The target is a Cro/Cl family transcriptional regulator from Gammaproteobacteria, or possibly one domain of it: MSPIEVAVKAVGSQAALARELGVSAPFVSQMVSGVKNVPPGLCRAIEALTGGEVTAEQLRPDVFERVATESAA

The starting binder is a nanobody of 118 residues: QVKLEESGGGLVQAGGSLRLSCAASGSIRSYLAVGWFRQAPGKEREFVADIMFSRDRIYYADSVKGRFTIYRDNYKNTVYLQMNSLKPEDTAVYYCNALERETFQEYWGQGTQVTVSS

Predicted complex (target, then binder):
Amino acid sequence: MSPIEVAVKAVGSQAALARELGVSAPFVSQMVSGVKNVPPGLCRAIEALTGGEVTAEQLRPDVFERVATESAA
Amino acid sequence: QVKLEESGGGLVQAGGSLRLSCAASGSIRSYLAVGWFRQAPGKEREFVADIMFSRDRIYYADSVKGRFTIYRDNYKNTVYLQMNSLKPEDTAVYYCNALERETFQEYWGQGTQVTVSS
């Protein structure tokens, strides 16, 4: 299960995530399907909405990668 | 087509201040979010701050909270990062990143160097 799919479940639905982020439901669907990447500007918001269950580093490791040893735990 | 242009970097002594600018083409209202990231030599890129226009939310990295302030100026189509109480560890190239509302496409600027001397 991808990090964005985990975030959708944590928030409750794709529609709920779209409302919380202020984006369209089709855009959330595109992120879930892999058609669109999760933009860096949404990653911290998603992390906050999930209470840290999903992290920005998990959503975009190419942008937020900083401490691999801590995430190994 | 989004174009981002960073400016405001430079050399400053520890304890000093700088204000970075990220000027976006077109109206700033065409973006959902604008943020700042930085990369020091030999280190991974790290998040600094962002502003989500869609929900009026602002996030800061723990390392900069209380020292940096992100804000926008709609008239100048610019997002600013006010950096106060600068430390040598803040030395890095600072990049802005924008999320376009219509396409949800992400864009990066070219970067501006900030150097904080002790």
């Amino acid at each position: 299960m991808s990090p964005i799919e985990v975030a959708v479940k944590a928030v409750g639905s794709q529609a709920a995530l779209a409302r919380e982020l202020g984006v369209s439901a089709p855009f959330v669907s595109q992120m879930v399907s892999g058609v669109k990447n999760v933009p860096p500007g949404l990653c911290r918001a998603i992390e906050a909405l999930t209470g840290g269950e999903v992290t920005a580093e998990q959503l975009r490791p190419d942008v937020f990668e900083r401490v691999a040893t801590e995430s190994a735990a | 087509q989004v174009k981002l242009e960073e400016s405001g970097g430079g050399l400053v002594q520890a304890g000093g201040s700088l204000r970075l600018s990220c000027a976006a083409s077109g109206s700033i209202r065409s973006y959902l979010a604008v943020g700042w990231f930085r990369q020091a030599p030999g280190k991974e890129r790290e998040f600094v701050a962002d502003i989500m226009f869609s929900r009026d939310r602002i996030y800061y990295a723990d390392s900069v909270k209380g020292r940096f302030t992100i804000y926008r100026d709609n008239y100048k189509n610019t997002v600013y990062l006010q950096m106060n109480s600068l430390k040598p560890e803040d030395t890095a190239v600072y990049y802005c990143n924008a999320l376009e509302r219509e396409t949800f496409q992400e864009y990066w600027g070219q970067g501006t160097q900030v150097t904080v001397s002790s």

The site spans the target's Arg19 to Phe27, its Pro39 to Leu49, and a stretch around Arg60, Val63 and Phe64. It is largely nonpolar, dotted with charges and exposed backbone. Residues are numbered sequentially along each chain, not by an antibody scheme. Nothing here has been measured: all structures and outcomes are computed predictions. Each design is built on the best so far, the incumbent, and compared with it.

We begin with D50Y, Y59W and F104M. In CDR2, Asp50 grazes target Pro40 and Gly41, while Tyr59 lies against target Arg44, Ala45 and Ala48. In CDR3, Phe104 rests on target Val23 and Phe27. The binder with these changes should bind less avidly than the incumbent. No reliable pose emerges, so we can only suspect that the larger rings crowd the helix or that methionine replaces an aromatic contact poorly.

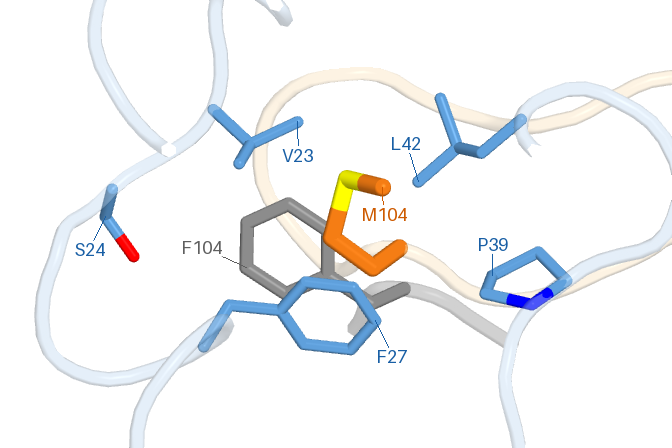
F104M beside target Val23, Ser24 and Phe27, with the old side chain gray, the new one orange and target residues blue. In every panel, a dashed line is a polar contact in that particular model; the text counts only contacts that most of the models share.

Next come Y59M, N97W and E106D. Tyr59 covers the target's Arg44 helix, Asn97 and Glu106 both touch target Pro40, and Glu106 forms a salt bridge with target Arg60. Relative to the incumbent, this design is predicted to bind worse. Its placement is uncertain, though tryptophan may be too bulky for the space beside Pro40.

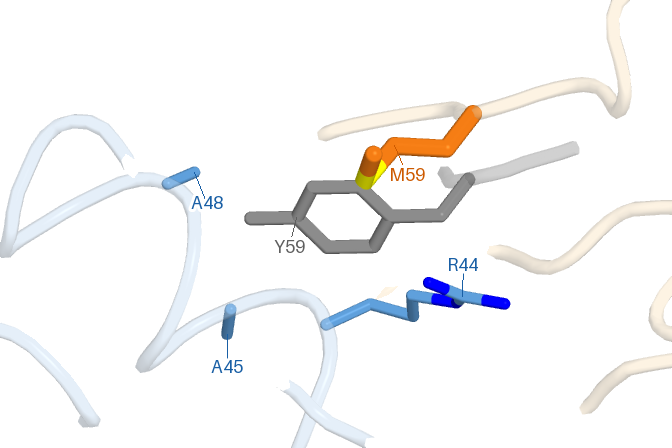
Y59M beside target Arg44, Ala45 and Ala48.

Consider R55E, R57S and E106S. Arg55 leans on target Glu20, Arg57 pairs with that residue's charge and hydrogen-bonds to its backbone, and Glu106 pairs with target Arg60. This binder is expected to bind far more weakly, and no trustworthy pose is found. Putting an acid near Glu20 while removing the neighboring positive charges could cause repulsion, but the changes cannot be separated.

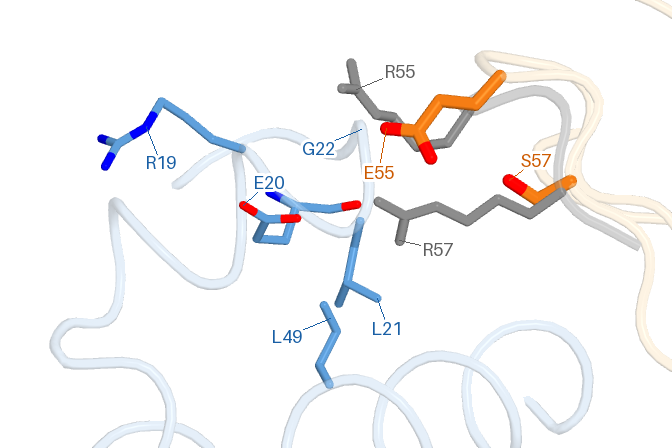
R55E and R57S, laid onto the incumbent's pose, near target Arg19, Glu20 and Leu21.

Y59V, N97K and E106Y replace the ring on the target's Arg44 helix and the polar residues against target Pro40. The resulting binder should bind far less avidly than the incumbent. With no dependable structure, the reason is a guess: valine covers less of the helix, and lysine brings a charge to a nonpolar spot.

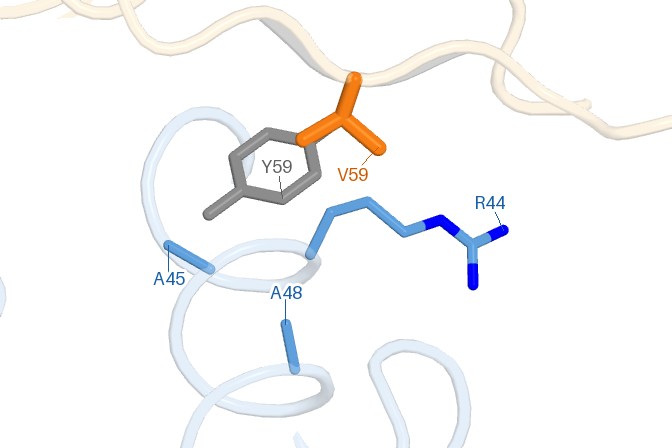
Y59V, laid onto the incumbent's pose, beside target Arg44, Ala45 and Ala48.

R55N, Y59I and E106K alter the binder's contacts with target Glu20, the Arg44 helix and Arg60, respectively. Relative to the incumbent, the predicted binding is far worse. The complex is again unresolved. Lysine would face Arg60 with a like charge, which may contribute alongside the other changes.

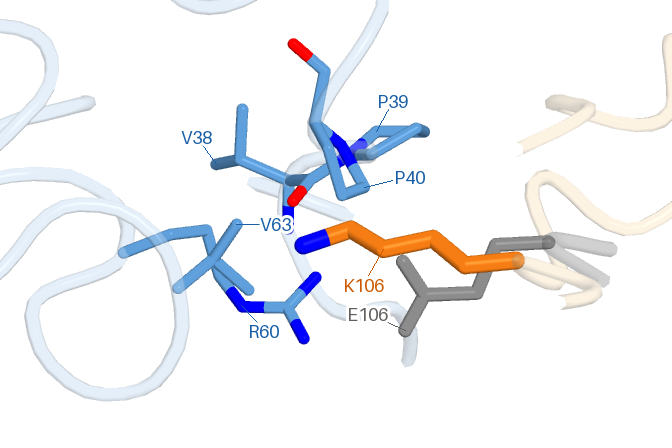
E106K, laid onto the incumbent's pose, near target Pro40, Arg60 and Val63.

Now take D50Q, Y59E and F104L. Asp50 sits at the edge of target Pro40 and Gly41, Tyr59 on the adjoining helix, and Phe104 on target Val23 and Phe27. This binder is predicted to bind far more weakly, with no convincing orientation. Giving up both aromatic rings plausibly costs packing, especially where a charged glutamate would face the target's alanines.

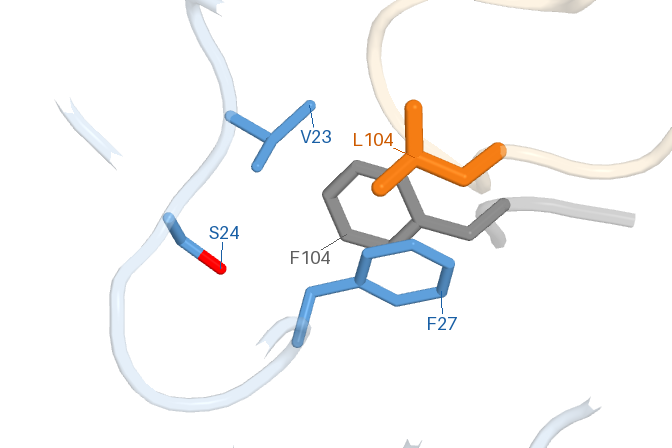
F104L beside target Val23, Ser24 and Phe27.

The next design carries A33S, S54Q and R55T. Ala33 in CDR1 touches target Gly41, Ser54 hydrogen-bonds to the backbone of target Leu21 and sits against Gly22, and Arg55 contacts target Glu20. This binder should bind less avidly than the incumbent. Its pose is too uncertain to interpret, although glutamine may need more room than the turn at Gly22 offers.

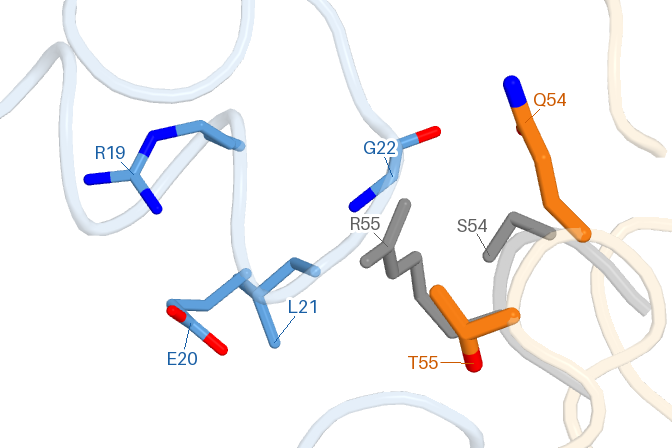
R55T and S54Q near target Glu20, Leu21 and Gly22.

L32F changes a CDR1 leucine that only brushes target Gly22 and Val23. Relative to the incumbent, it is predicted to bind about the same. Phe32 settles against both and also reaches target Leu42, so the ring fits, but extra contact need not bring a gain. The starting design remains the incumbent.

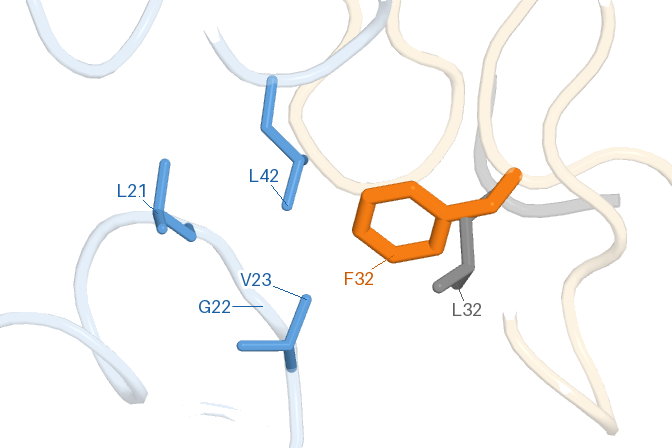
L32F among target Gly22, Val23 and Leu42.

F104Y adds a hydroxyl to the ring resting on target Val23 and Phe27. This binder is predicted to bind more strongly. Tyr104 keeps that packing and hydrogen-bonds to the backbone and side chain of target Ser24, while the binder's Glu44 loses touch with target Arg66. The hydroxyl probably helps by finding a polar partner at the rim of a nonpolar patch. F104Y is carried forward.

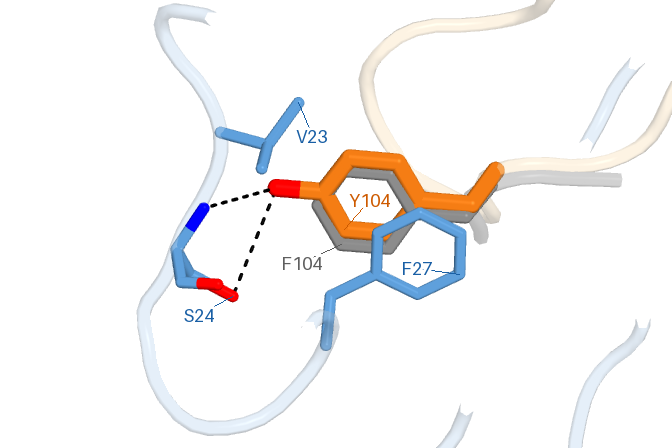
F104Y beside target Val23, Ser24 and Phe27.

Next are M52L, Y59H and L99D. Met52 touches target Leu21 and Ala45, Tyr59 covers target Arg44, Ala45 and Ala48, and Leu99 lies on target Pro39 and Leu42. The binder with these changes should bind far more avidly than the incumbent. Leu52 now meets Leu42, His59 keeps Arg44 and Ala45, and Asp99 stays on Pro39 while hydrogen-bonding to the backbone of target Gly41.

Elsewhere, the binder's Leu32 closes onto target Val23 and Leu42, its Arg57 reaches target Leu49, and its Glu44 moves away from the like charge of target Glu65. Aspartate suits the exposed backbone amides at the start of a helix, but the gain could equally come from repacking. All three changes are carried forward, sharing the credit.

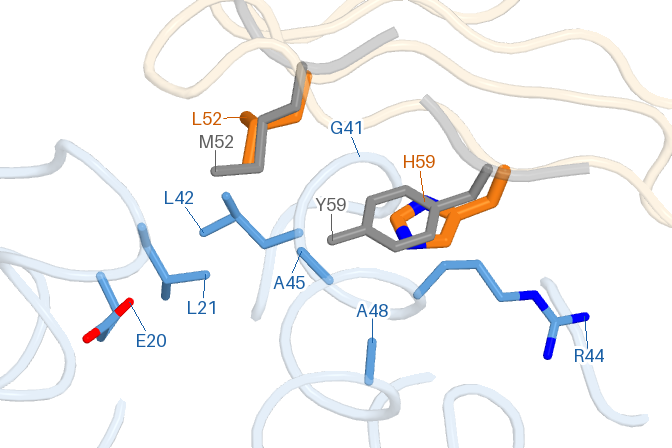
M52L and Y59H near target Leu21, Leu42, Arg44 and Ala45.

L32V, D50S and D99L follow. Leu32 rests on target Val23 and Leu42, Asp50 skims target Pro40, Gly41 and Arg44, and Asp99 holds the Gly41 backbone. Relative to the incumbent, this design is predicted to bind worse. Leu99 regains Leu42 without that hydrogen bond, and Val32 and Ser50 hardly reach the target. The binder's Ser54 also lets go of target Leu21 and Gly22. Despite some new contacts elsewhere, the fit seems looser.

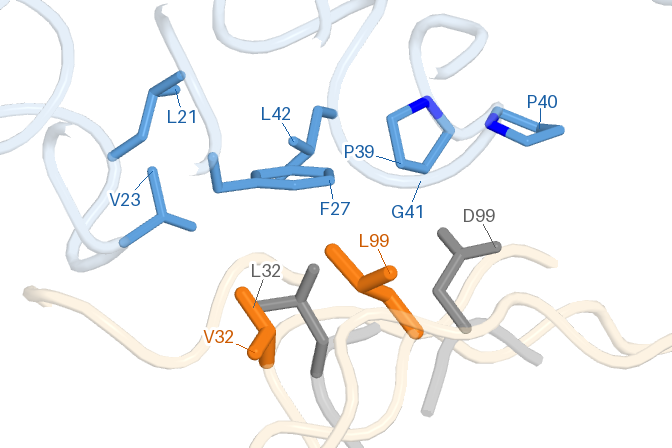
D99L and L32V near target Val23, Pro39, Gly41 and Leu42.

L32D, D50W and D99F change the same positions, which face target Val23, Leu42 and the Pro39 to Gly41 turn. This binder is expected to bind far more weakly, and it cannot be placed with confidence. A charge against nonpolar side chains and large rings near the turn are both plausible causes.

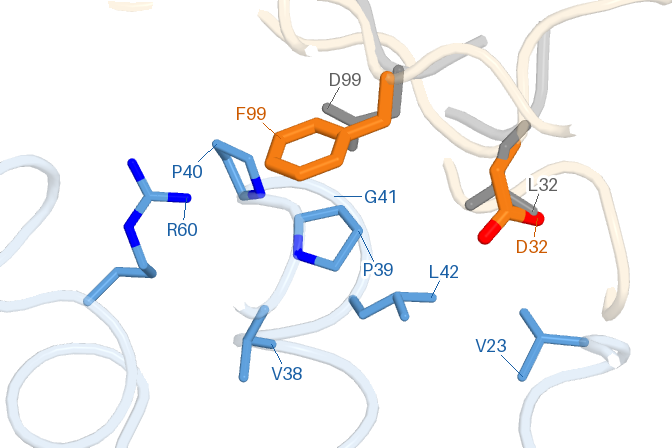
D99F and L32D, laid onto the incumbent's pose, near target Val23, Pro39 and Leu42.

R29S changes a CDR1 arginine with no lasting target contact. The binder with this change should bind less avidly than the incumbent. Ser29 makes no lasting contact either, and the only addition is the binder's Tyr104 touching target Pro39. The contacts do not explain the loss.

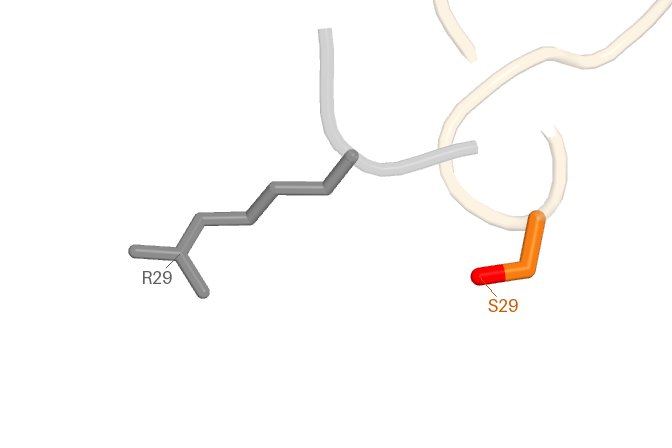
R29S, with the old binder laid onto the new pose and no target residue near enough to draw.

Now come D50S, R55K and Y104F. Asp50 lies lightly against the target near Gly41. Arg55 hydrogen-bonds to the backbone of target Arg19 and touches Leu21 and Gly22, while Tyr104 bonds to the backbone of target Ser24. Relative to the incumbent, the predicted binding is far worse. Ser50 just grazes target Arg44, Lys55 lies on target Glu20 and Gly22, and Phe104 keeps target Phe27 but trades Val23 for Lys36. The backbone hydrogen bonds are gone. Losing the hydroxyl probably contributes, given the result for F104Y alone.

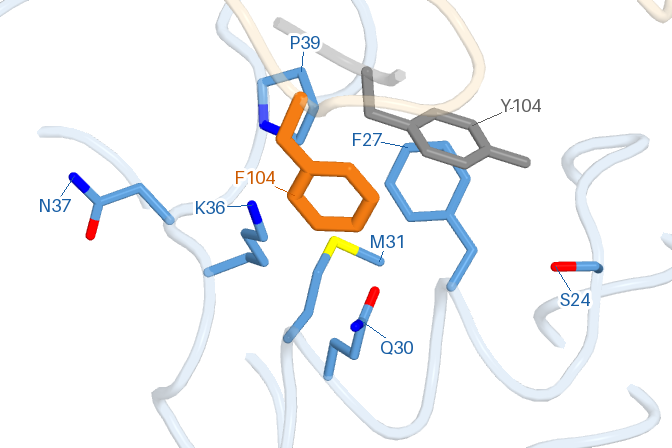
Y104F near target Ser24, Phe27 and Lys36.

Consider R57S, D99V and E106D. Arg57 grips target Glu20 and touches Leu49, Asp99 bonds to target Gly41, and Glu106 pairs with target Arg60. This binder is predicted to bind about as strongly as the incumbent. Val99 and Asp106 keep their packing on target Pro39 and Pro40, respectively, and Ser57 just brushes target Ala45. The old polar links disappear, while the binder's Glu44 gains a salt bridge to target Arg66. Either that compensates or those links matter less than they appear to. The incumbent stays.

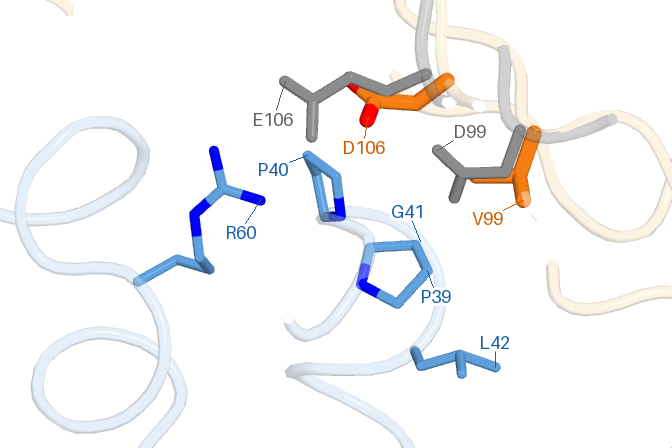
D99V and E106D near target Pro39, Pro40 and Arg60.

D50F replaces the aspartate that skims target Pro40, Gly41 and Arg44. The binder with this change should bind far less avidly than the incumbent. Phe50 does press on Pro40 and Gly41, but the binder's Arg55 loses target Leu21 and its Arg57 loses target Leu49. The ring may wedge CDR2 away. Since designs with serine here also fare poorly, aspartate's charge or shape may matter as well as its size.

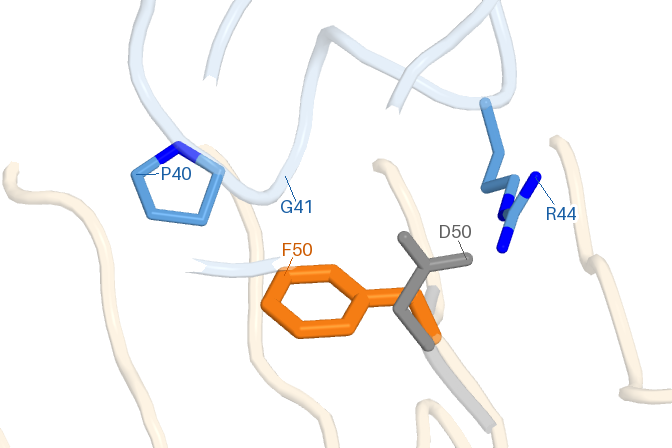
D50F beside target Pro40, Gly41 and Arg44.

R57M, D99M and E106W replace the charged residues that bond to target Glu20, Gly41 and Arg60, respectively. Relative to the incumbent, this design is predicted to bind about the same. Met57 lies on target Ala45 and Leu49, Met99 on target Pro39 and Leu42, and Trp106 on target Pro39 and Pro40, while the binder's Leu32 loses its packing. New nonpolar contact seems to balance what is lost, and the changes are not kept.

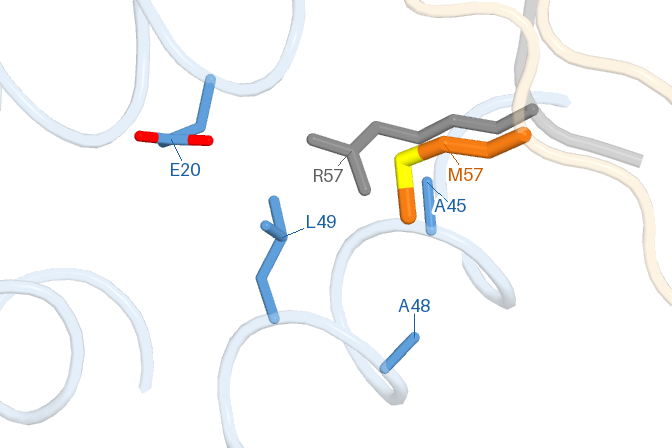
R57M near target Glu20, Ala45 and Leu49.

Next are I28L, L32I and S54A. Ile28 has no persistent target contact, Leu32 rests on target Val23 and Leu42, and Ser54 bonds to the target's Leu21 backbone beside Gly22. This binder is predicted to bind more strongly. Leu28 stays clear of the target, Ile32 keeps only Leu42, and Ala54 gives up the hydrogen bond. However, the binder's Leu52 gains target Leu21, and its Arg55 exchanges its earlier contacts for a salt bridge with target Glu20. The loops may settle more comfortably, though no single change can be credited. All three are carried forward.

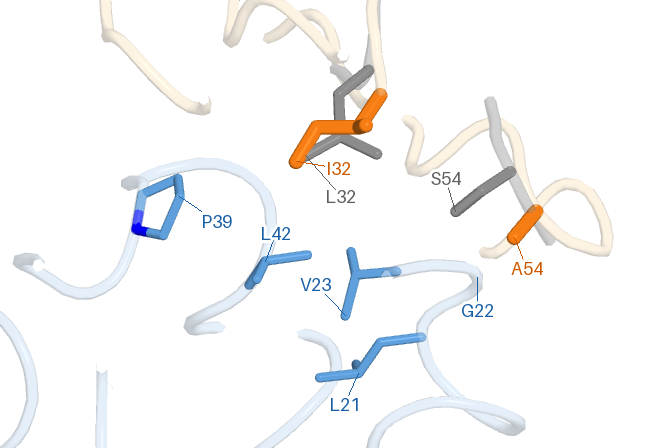
L32I and S54A near target Leu21, Gly22, Val23 and Leu42.

E106W changes the glutamate that touches target Pro40 and pairs with Arg60. The binder with this change should bind about as avidly as the incumbent. Trp106 spreads across target Asn37, Pro39, Pro40 and Arg60, apparently making up in packing what it loses in charge pairing. Glu106 is retained.

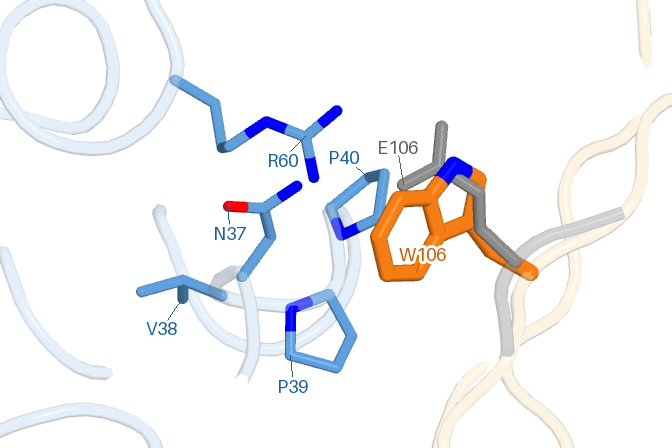
E106W near target Asn37, Pro39, Pro40 and Arg60.

The best design overall carries I28L, L32I, M52L, S54A, Y59H, L99D and F104Y. It has a confidently modelled interface and is predicted to bind far better than the start: QVKLEESGGGLVQAGGSLRLSCAASGSLRSYIAVGWFRQAPGKEREFVADILFARDRIHYADSVKGRFTIYRDNYKNTVYLQMNSLKPEDTAVYYCNADERETYQEYWGQGTQVTVSS

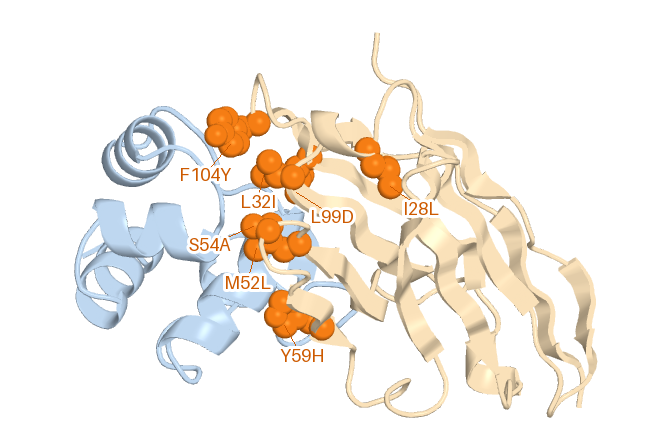
The whole final complex, with the target pale blue, the binder pale orange and side chains that differ from the start as orange spheres.

For this target, the predictions favor a nonpolar core edged with hydrogen bonds to backbone. The clearest preference is tyrosine at binder position 104, covering target Val23 and Phe27 and bonding to Ser24. Leu52, His59 and Asp99 are favored as a set, meeting target Leu21 and Leu42, the Arg44 helix and the Gly41 backbone. Position 32 suits a medium or large nonpolar side chain against target Leu42, and position 54 a small one. The binder's framework residues Phe37, Phe47 and Trp108, never varied here, cover the target's Val63 and Phe64 patch.

The predictions also favor keeping Asp50, Arg55 and, for reasons unseen, Arg29, although the evidence for Arg55 comes only from combined changes. Positions 57, 99 and 106 can trade polar links for packing with little net effect. Above all, they argue against a bulky ring at position 50 and, more tentatively, against a charge at 32 or like charges facing target Glu20 and Arg60.